Q: The target is a bacterial ACT domain-containing protein: VYDVTLDLTISNDAGVLGRVCSLIGEHKANISDLRFVDRKPDFYRLLVEVELRGISHLHQVMTALDAETAIAQVTRSRDPSLRP
The starting nanobody, numbered sequentially along its chain, is: QVQLQESGGGLVQAGGSLRLSCAASGRTSSIFAVGWFRQAPGKEREFVAAILLAADLTKYVDSVKGRFTISRDNSKNTVYLEMNSLKPEDTAVYYCGANAEGLRYSSRAEHYDYWGQGTQVTVSS

A model of the two together, with the target as the first chain:
Amino acid sequence: VYDVTLDLTISNDAGVLGRVCSLIGEHKANISDLRFVDRKPDFYRLLVEVELRGISHLHQVMTALDAETAIAQVTRSRDPSLRP
Amino acid sequence: QVQLQESGGGLVQAGGSLRLSCAASGRTSSIFAVGWFRQAPGKEREFVAAILLAADLTKYVDSVKGRFTISRDNSKNTVYLEMNSLKPEDTAVYYCGANAEGLRYSSRAEHYDYWGQGTQVTVSS
Repeated sequence: VYDVTLDLTISNDAGVLGRVCSLIGEHKANISDLRFVDRKPDFYRLLVEVELRGISHLHQVMTALDAETAIAQVTRSRDPSLRP
Repeated sequence: QVQLQESGGGLVQAGGSLRLSCAASGRTSSIFAVGWFRQAPGKEREFVAAILLAADLTKYVDSVKGRFTISRDNSKNTVYLEMNSLKPEDTAVYYCGANAEGLRYSSRAEHYDYWGQGTQVTVSS
């Protein structure tokens, strides 16, 4: 199991947080930590720590998130701030 | 300000069941996540389970998976921990904690801002 932090910029629409969690779960990744780090009028920034099987699994999850219209950006974070 | 009160603890034989309740009052609309933790004598407070209220996302420490279920009832501002197939090693004081200030869902106790008083669970062999 690998812990990877995903940095998401999402719309502030109702239900988008739920959709993010559902997509990650549909691709068999466990969420170990989740935190909002910035809330702007139109966009929220969200750090999500996920447990994955490896790099192929990470790409599968990121591809699914990137395809969702309510998610404006998904990147892999190497910033340890989620783990303080 | 958020106040939490646990209830439902007690003495039960191994293999038995209990349901703990964590009743919230005060500014309950600010609660982002609720976690259950437990503490046996001489040990640090251990994560048991958490729920992210907006998404009904749940997580559990491995030792309780399949035996414990965290859930909520928004009409009563109450979070539950249903404990089945209890073992002597589950004996502890159980605390509920709420994250209401930082918008964080976590297994770490330091990320919870408000705590209840605890309820004792004792599992006899």

A: All structures here, and all judgments of whether binding rises, falls or holds, are computed rather than measured.

Q: Is the F32M, A55L, L57I variant worse at binding than the starting design?

A: Yes, it is predicted to be far worse. The binder's Phe32, in CDR1, rests against target Leu17, Leu34 and Phe36, while Ala55 and Leu57, in CDR2, meet target Cys21 and Ile31. The variant has no reliable pose. All the replacements are hydrophobic, so shape may matter, but no single mutation can be blamed.

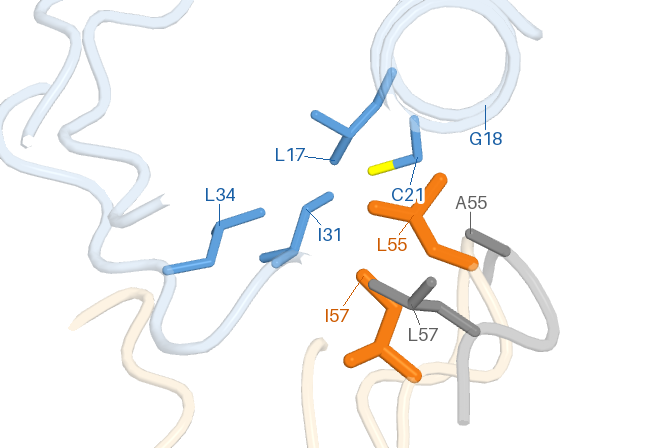
A55L and L57I near target Leu17, Cys21 and Ile31, with old side chains gray, new ones orange and target residues blue. The close-ups each come from a single predicted structure, whose polar contacts are dashed; the text counts only contacts that most of the models share.

Q: I'm worried R104D with Y105L might wreck binding. Should I be?

A: Yes, predicted binding worsens sharply, leaving no trustworthy pose. In CDR3, Arg104 forms a salt bridge with target Asp33, while Tyr105 contacts target Ile31 and Leu34 and hydrogen-bonds to the latter, backbone to backbone. Aspartate could repel Asp33, and leucine gives up a broad ring.

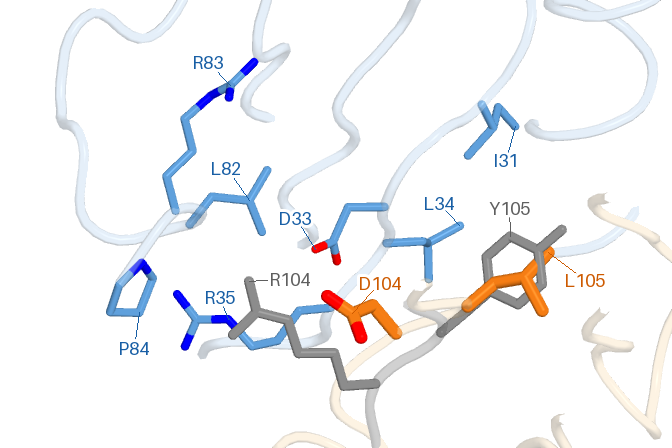
R104D and Y105L, overlaid on the earlier pose, near target Ile31, Asp33 and Leu34.

Q: Tell me whether R108G with E110P gains or loses affinity.

A: It loses much of its predicted affinity and cannot be placed reliably. CDR3's Arg108 hydrogen-bonds to the backbone of target Pro84, which glycine's missing side chain rules out. Binder Glu110 has no steady contact, but proline there could distort the loop.

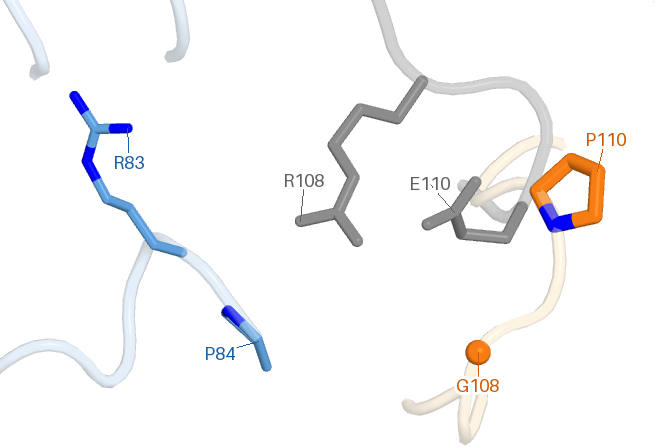
R108G and E110P, overlaid on the earlier pose, with target Arg83 and Pro84.

Q: Is L52D with L57F worth pursuing?

A: No, modelled binding is far weaker. CDR2's Leu52 and Leu57 lie against target Leu34 and Ile31, and the variant finds no convincing position. Burying aspartate against leucine is plausibly costly, though the ring's effect cannot be separated out.

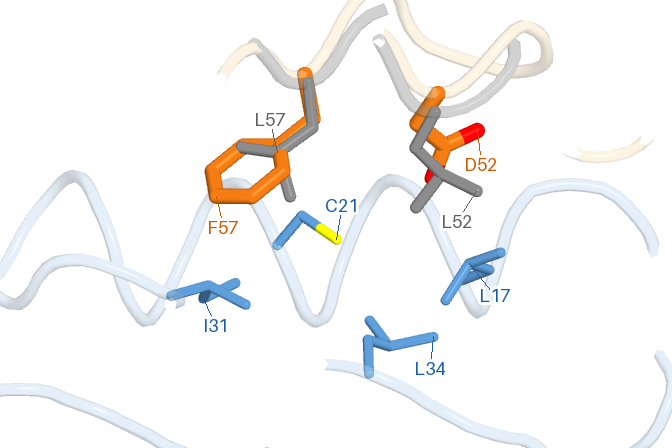
L52D and L57F, overlaid on the earlier pose, near target Ile31 and Leu34.

Q: Is Y105F with R108S worse than the best design so far?

A: Yes, far worse in the prediction, with an uncertain pose. Phenylalanine keeps the ring facing target Ile31 and Leu34, losing only a hydroxyl. Serine is probably too short for Arg108's bond to target Pro84. Either change could be responsible.

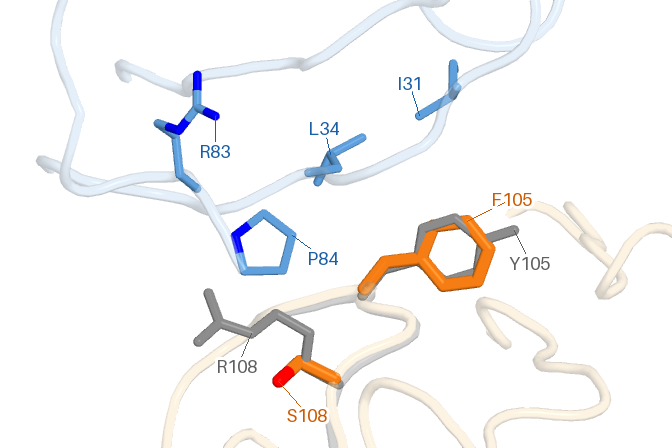
Y105F and R108S with target Ile31, Leu34 and Pro84.

Q: Should I worry about L52H with S107K?

A: Yes, binding is predicted to fall steeply, and no dependable pose emerges. Histidine puts a polar ring where Leu52 meets target Leu34. Lysine adds length and charge where CDR3's Ser107 only grazes target Ser32. Either might fit poorly.

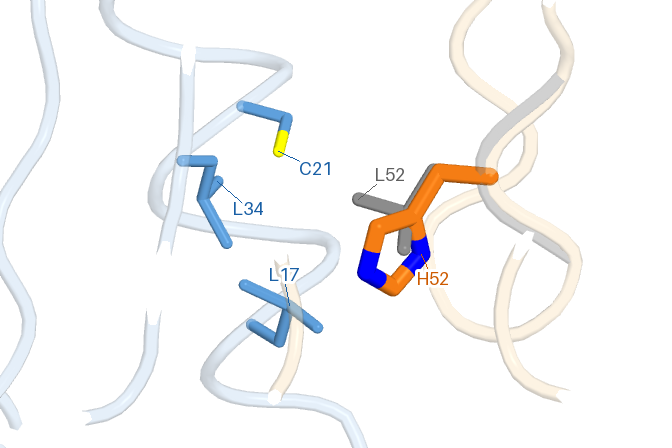
L52H, overlaid on the earlier pose, near target Leu17, Cys21 and Leu34.

Q: Does F32R, Y105R, R108S gain or lose affinity?

A: It loses heavily in the model, with no credible placement. Both aromatic rings touching target Leu34 become charged side chains, probably a poor match for that greasy surface. The arginine that reaches target Pro84 also goes.

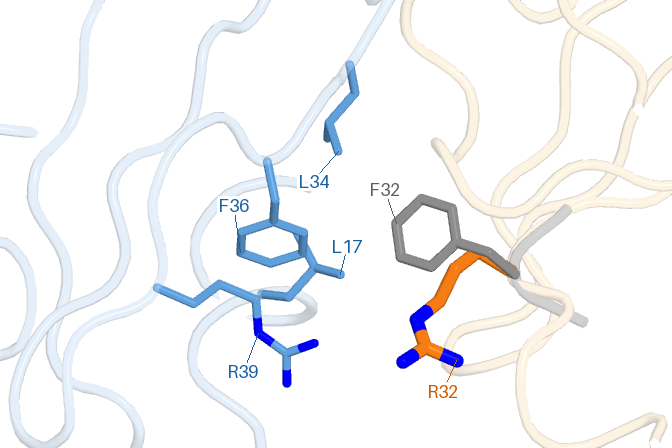
F32R, overlaid on the earlier pose, near target Leu17, Leu34 and Phe36.

Q: Is A54P with G102A worth pursuing?

A: Not for binding, which is predicted to stay about the same. In CDR2, Pro54 settles against target Leu17, which alanine only brushed. In CDR3, Ala102 loses glycine's faint contact with target Arg35. These look like peripheral changes, and the starting design stays best.

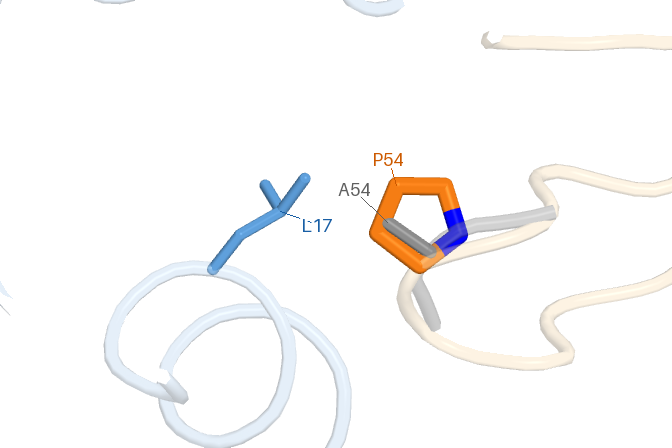
A54P beside target Leu17.

Q: Is L57F with L103F worse than the best design so far?

A: Yes, it is computed to be much worse, and its pose is unresolved. Leu57 meets target Ile31. CDR3's Leu103 nestles against target Phe36 and Arg39 and shares a backbone hydrogen bond with Phe36. A bulkier ring might disturb that pairing, but neither mutation is tested alone.

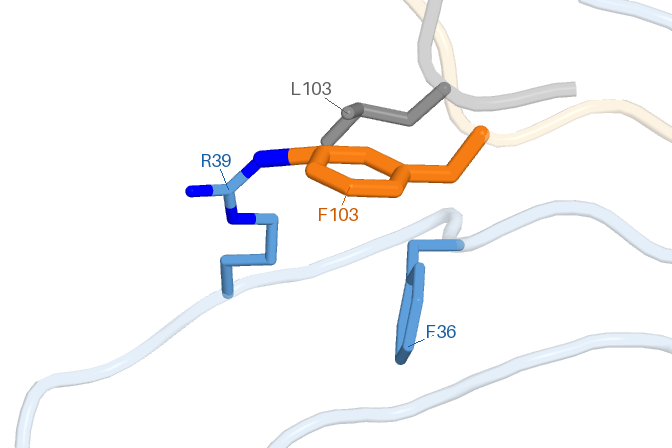
L103F beside target Phe36 and Arg39.

Q: Might L52K, L103H, S106N wreck binding?

A: Yes, a large loss is expected, with no clear binding position. The leucines facing target Leu34 and Phe36 become charged or polar, which probably weakens hydrophobic packing. Asparagine also enlarges CDR3's Ser106, which only skims target Ser32 and Asp33.

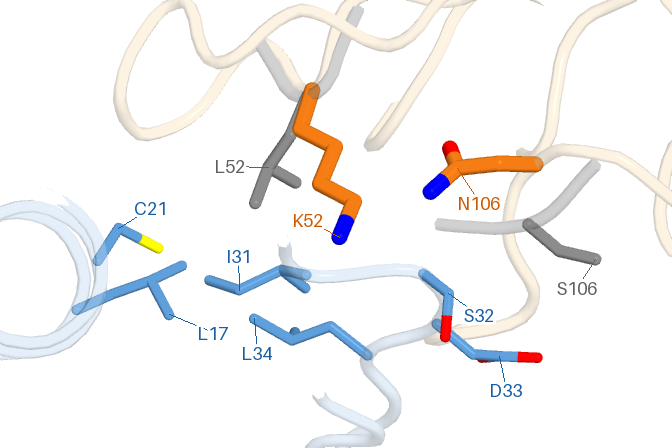
L52K and S106N, overlaid on the earlier pose, near target Ser32, Asp33 and Leu34.

Q: Tell me whether A54S, A55I, S107L gains or loses affinity.

A: It gains predicted affinity and becomes the best design so far. Where Ala55 reached only target Cys21, isoleucine also covers Leu17 and Gly18 on the same helix. Leu107 presses against target Ser32, while Ser54 still just grazes target Leu17. Binder Lys59 trades its hydrogen bond to the Ser32 backbone for a salt bridge with target Glu51, and binder Phe32 loses touch with Leu17. Fuller packing plausibly explains the gain, and all three mutations carry forward.

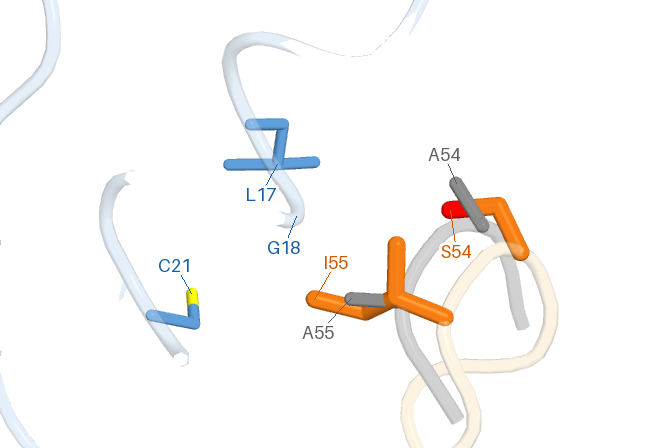
A55I and A54S beside target Leu17, Gly18 and Cys21.

Q: Is R104H with Y105W worth pursuing?

A: No, it is predicted to bind far worse, without a settled pose. Histidine, shorter and mostly neutral, is unlikely to keep Arg104's salt bridge to target Asp33. Tryptophan enlarges the ring at target Ile31 and Leu34, with an effect this pair cannot isolate.

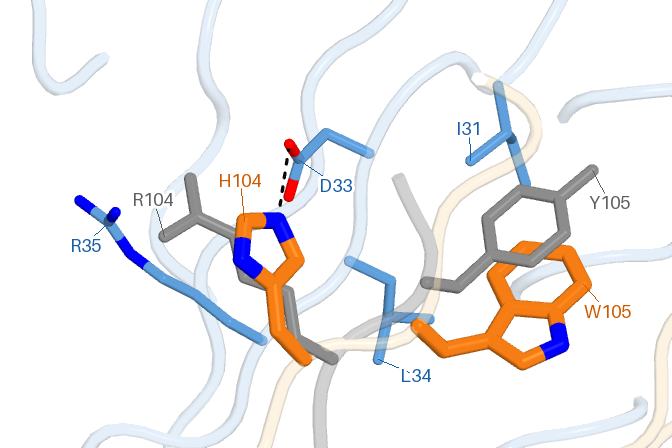
R104H and Y105W near target Ile31, Asp33, Leu34 and Arg35.

Q: Is F32E with I55W worse than the best design so far?

A: Yes, modelled binding drops greatly and the pose becomes unreliable. Glutamate puts charge where Phe32 meets target Leu34 and Phe36, and tryptophan may be too large for Ile55's place against the helix.

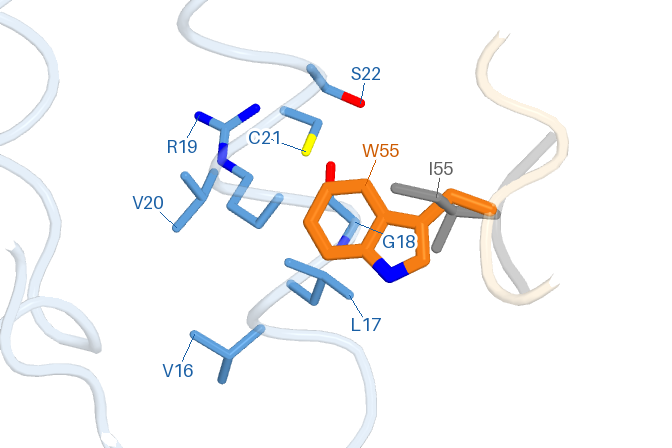
I55W, overlaid on the earlier pose, near target Leu17, Gly18 and Cys21.

Q: I'm worried about L57F with Y105W. Should I be?

A: No, it is predicted to enhance binding, and both mutations carry forward. Phe57 keeps target Ile31 and adds Cys21. Trp105 keeps Ile31 and the backbone bond to Leu34, but shifts its other packing from Leu34 to target Ser32. Binder Lys59 leaves target Glu51 to hydrogen-bond with Asn30, binder Ser106 bonds to Asp33, and binder Leu107 pairs its backbone with Ser32.

The larger rings seem to fit the target's strand well. Both appeared in earlier losing variants, so their partner mutations or surroundings probably caused those losses.

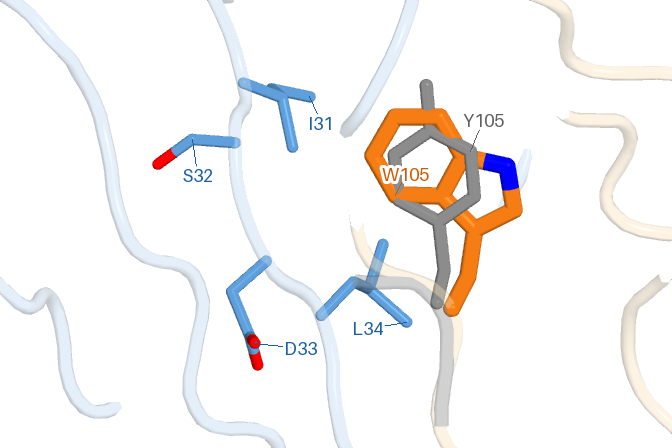
Y105W beside target Ile31, Ser32, Asp33 and Leu34.

Q: Does F57L with H111D gain or lose affinity?

A: It loses a great deal of predicted affinity, and its placement is doubtful. Leucine removes the ring spanning target Cys21 and Ile31. CDR3's His111 only brushes target Asp33, but aspartate there could repel it. Since earlier designs dock with Leu57, I suspect the charge, without proof.

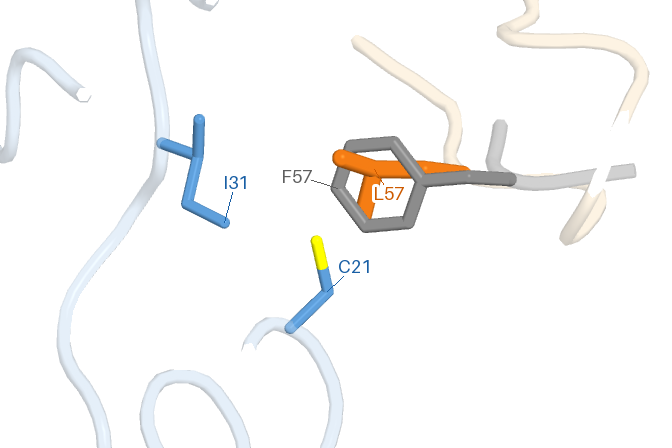
F57L beside target Cys21 and Ile31.

Q: Is L52I with G102N worth pursuing?

A: Yes, it is predicted to bind better, and both mutations are kept. Leu52 by now touches target Leu17 and Leu34. Isoleucine keeps only Leu34, while binder Phe32 regains Leu17. Asn102 grazes target Arg35, losing glycine's faint touch on Phe36, and binder Ser106 loses its hydrogen bond to Asp33. These contacts do not clearly explain the gain.

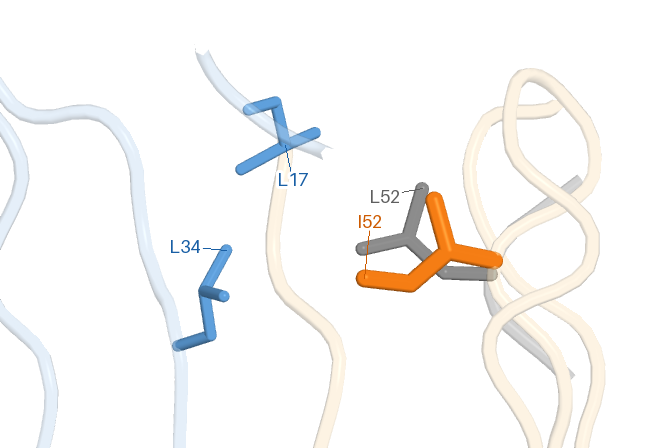
L52I beside target Leu17 and Leu34.

Q: Which design is best overall?

A: That last variant, with a confident modelled interface and far better predicted binding than the start. It carries L52I, A54S, A55I, L57F, G102N, Y105W and S107L: QVQLQESGGGLVQAGGSLRLSCAASGRTSSIFAVGWFRQAPGKEREFVAAIILSIDFTKYVDSVKGRFTISRDNSKNTVYLEMNSLKPEDTAVYYCGANAENLRWSLRAEHYDYWGQGTQVTVSS

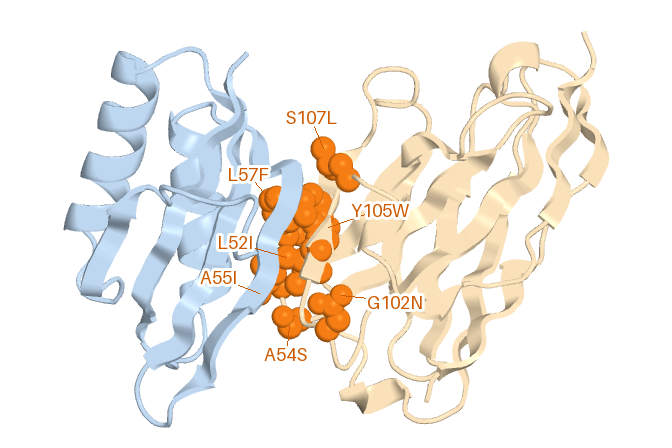
The final complex, with the target pale blue, the binder pale orange and side chains that differ from the start as orange spheres.

Q: What does this target want from a binder?

A: The predictions favor hydrophobic cover for its helix and neighboring strand. That means binder Phe32 against target Leu17, Leu34 and Phe36, an aliphatic side chain at 52 against Leu34, Ile55 on the helix, and aromatic rings at 57 and 105 around Ile31.

They also favor CDR3 pairing with that strand, with backbone bonds from binder Leu103, Trp105 and Leu107 to target Phe36, Leu34 and Ser32. Positive charge suits the acidic residues there: binder Arg104 and Arg108 both form salt bridges with target Asp33, and Arg108 also with Glu49. Binder Lys59 adds a hydrogen bond to target Asn30.

The predictions argue against charged or polar residues at binder 32 and 52, replacing Leu103 or either of those arginines, tryptophan at 55, and acids near target Asp33. Because mutations always come in groups, each of these preferences is an inference.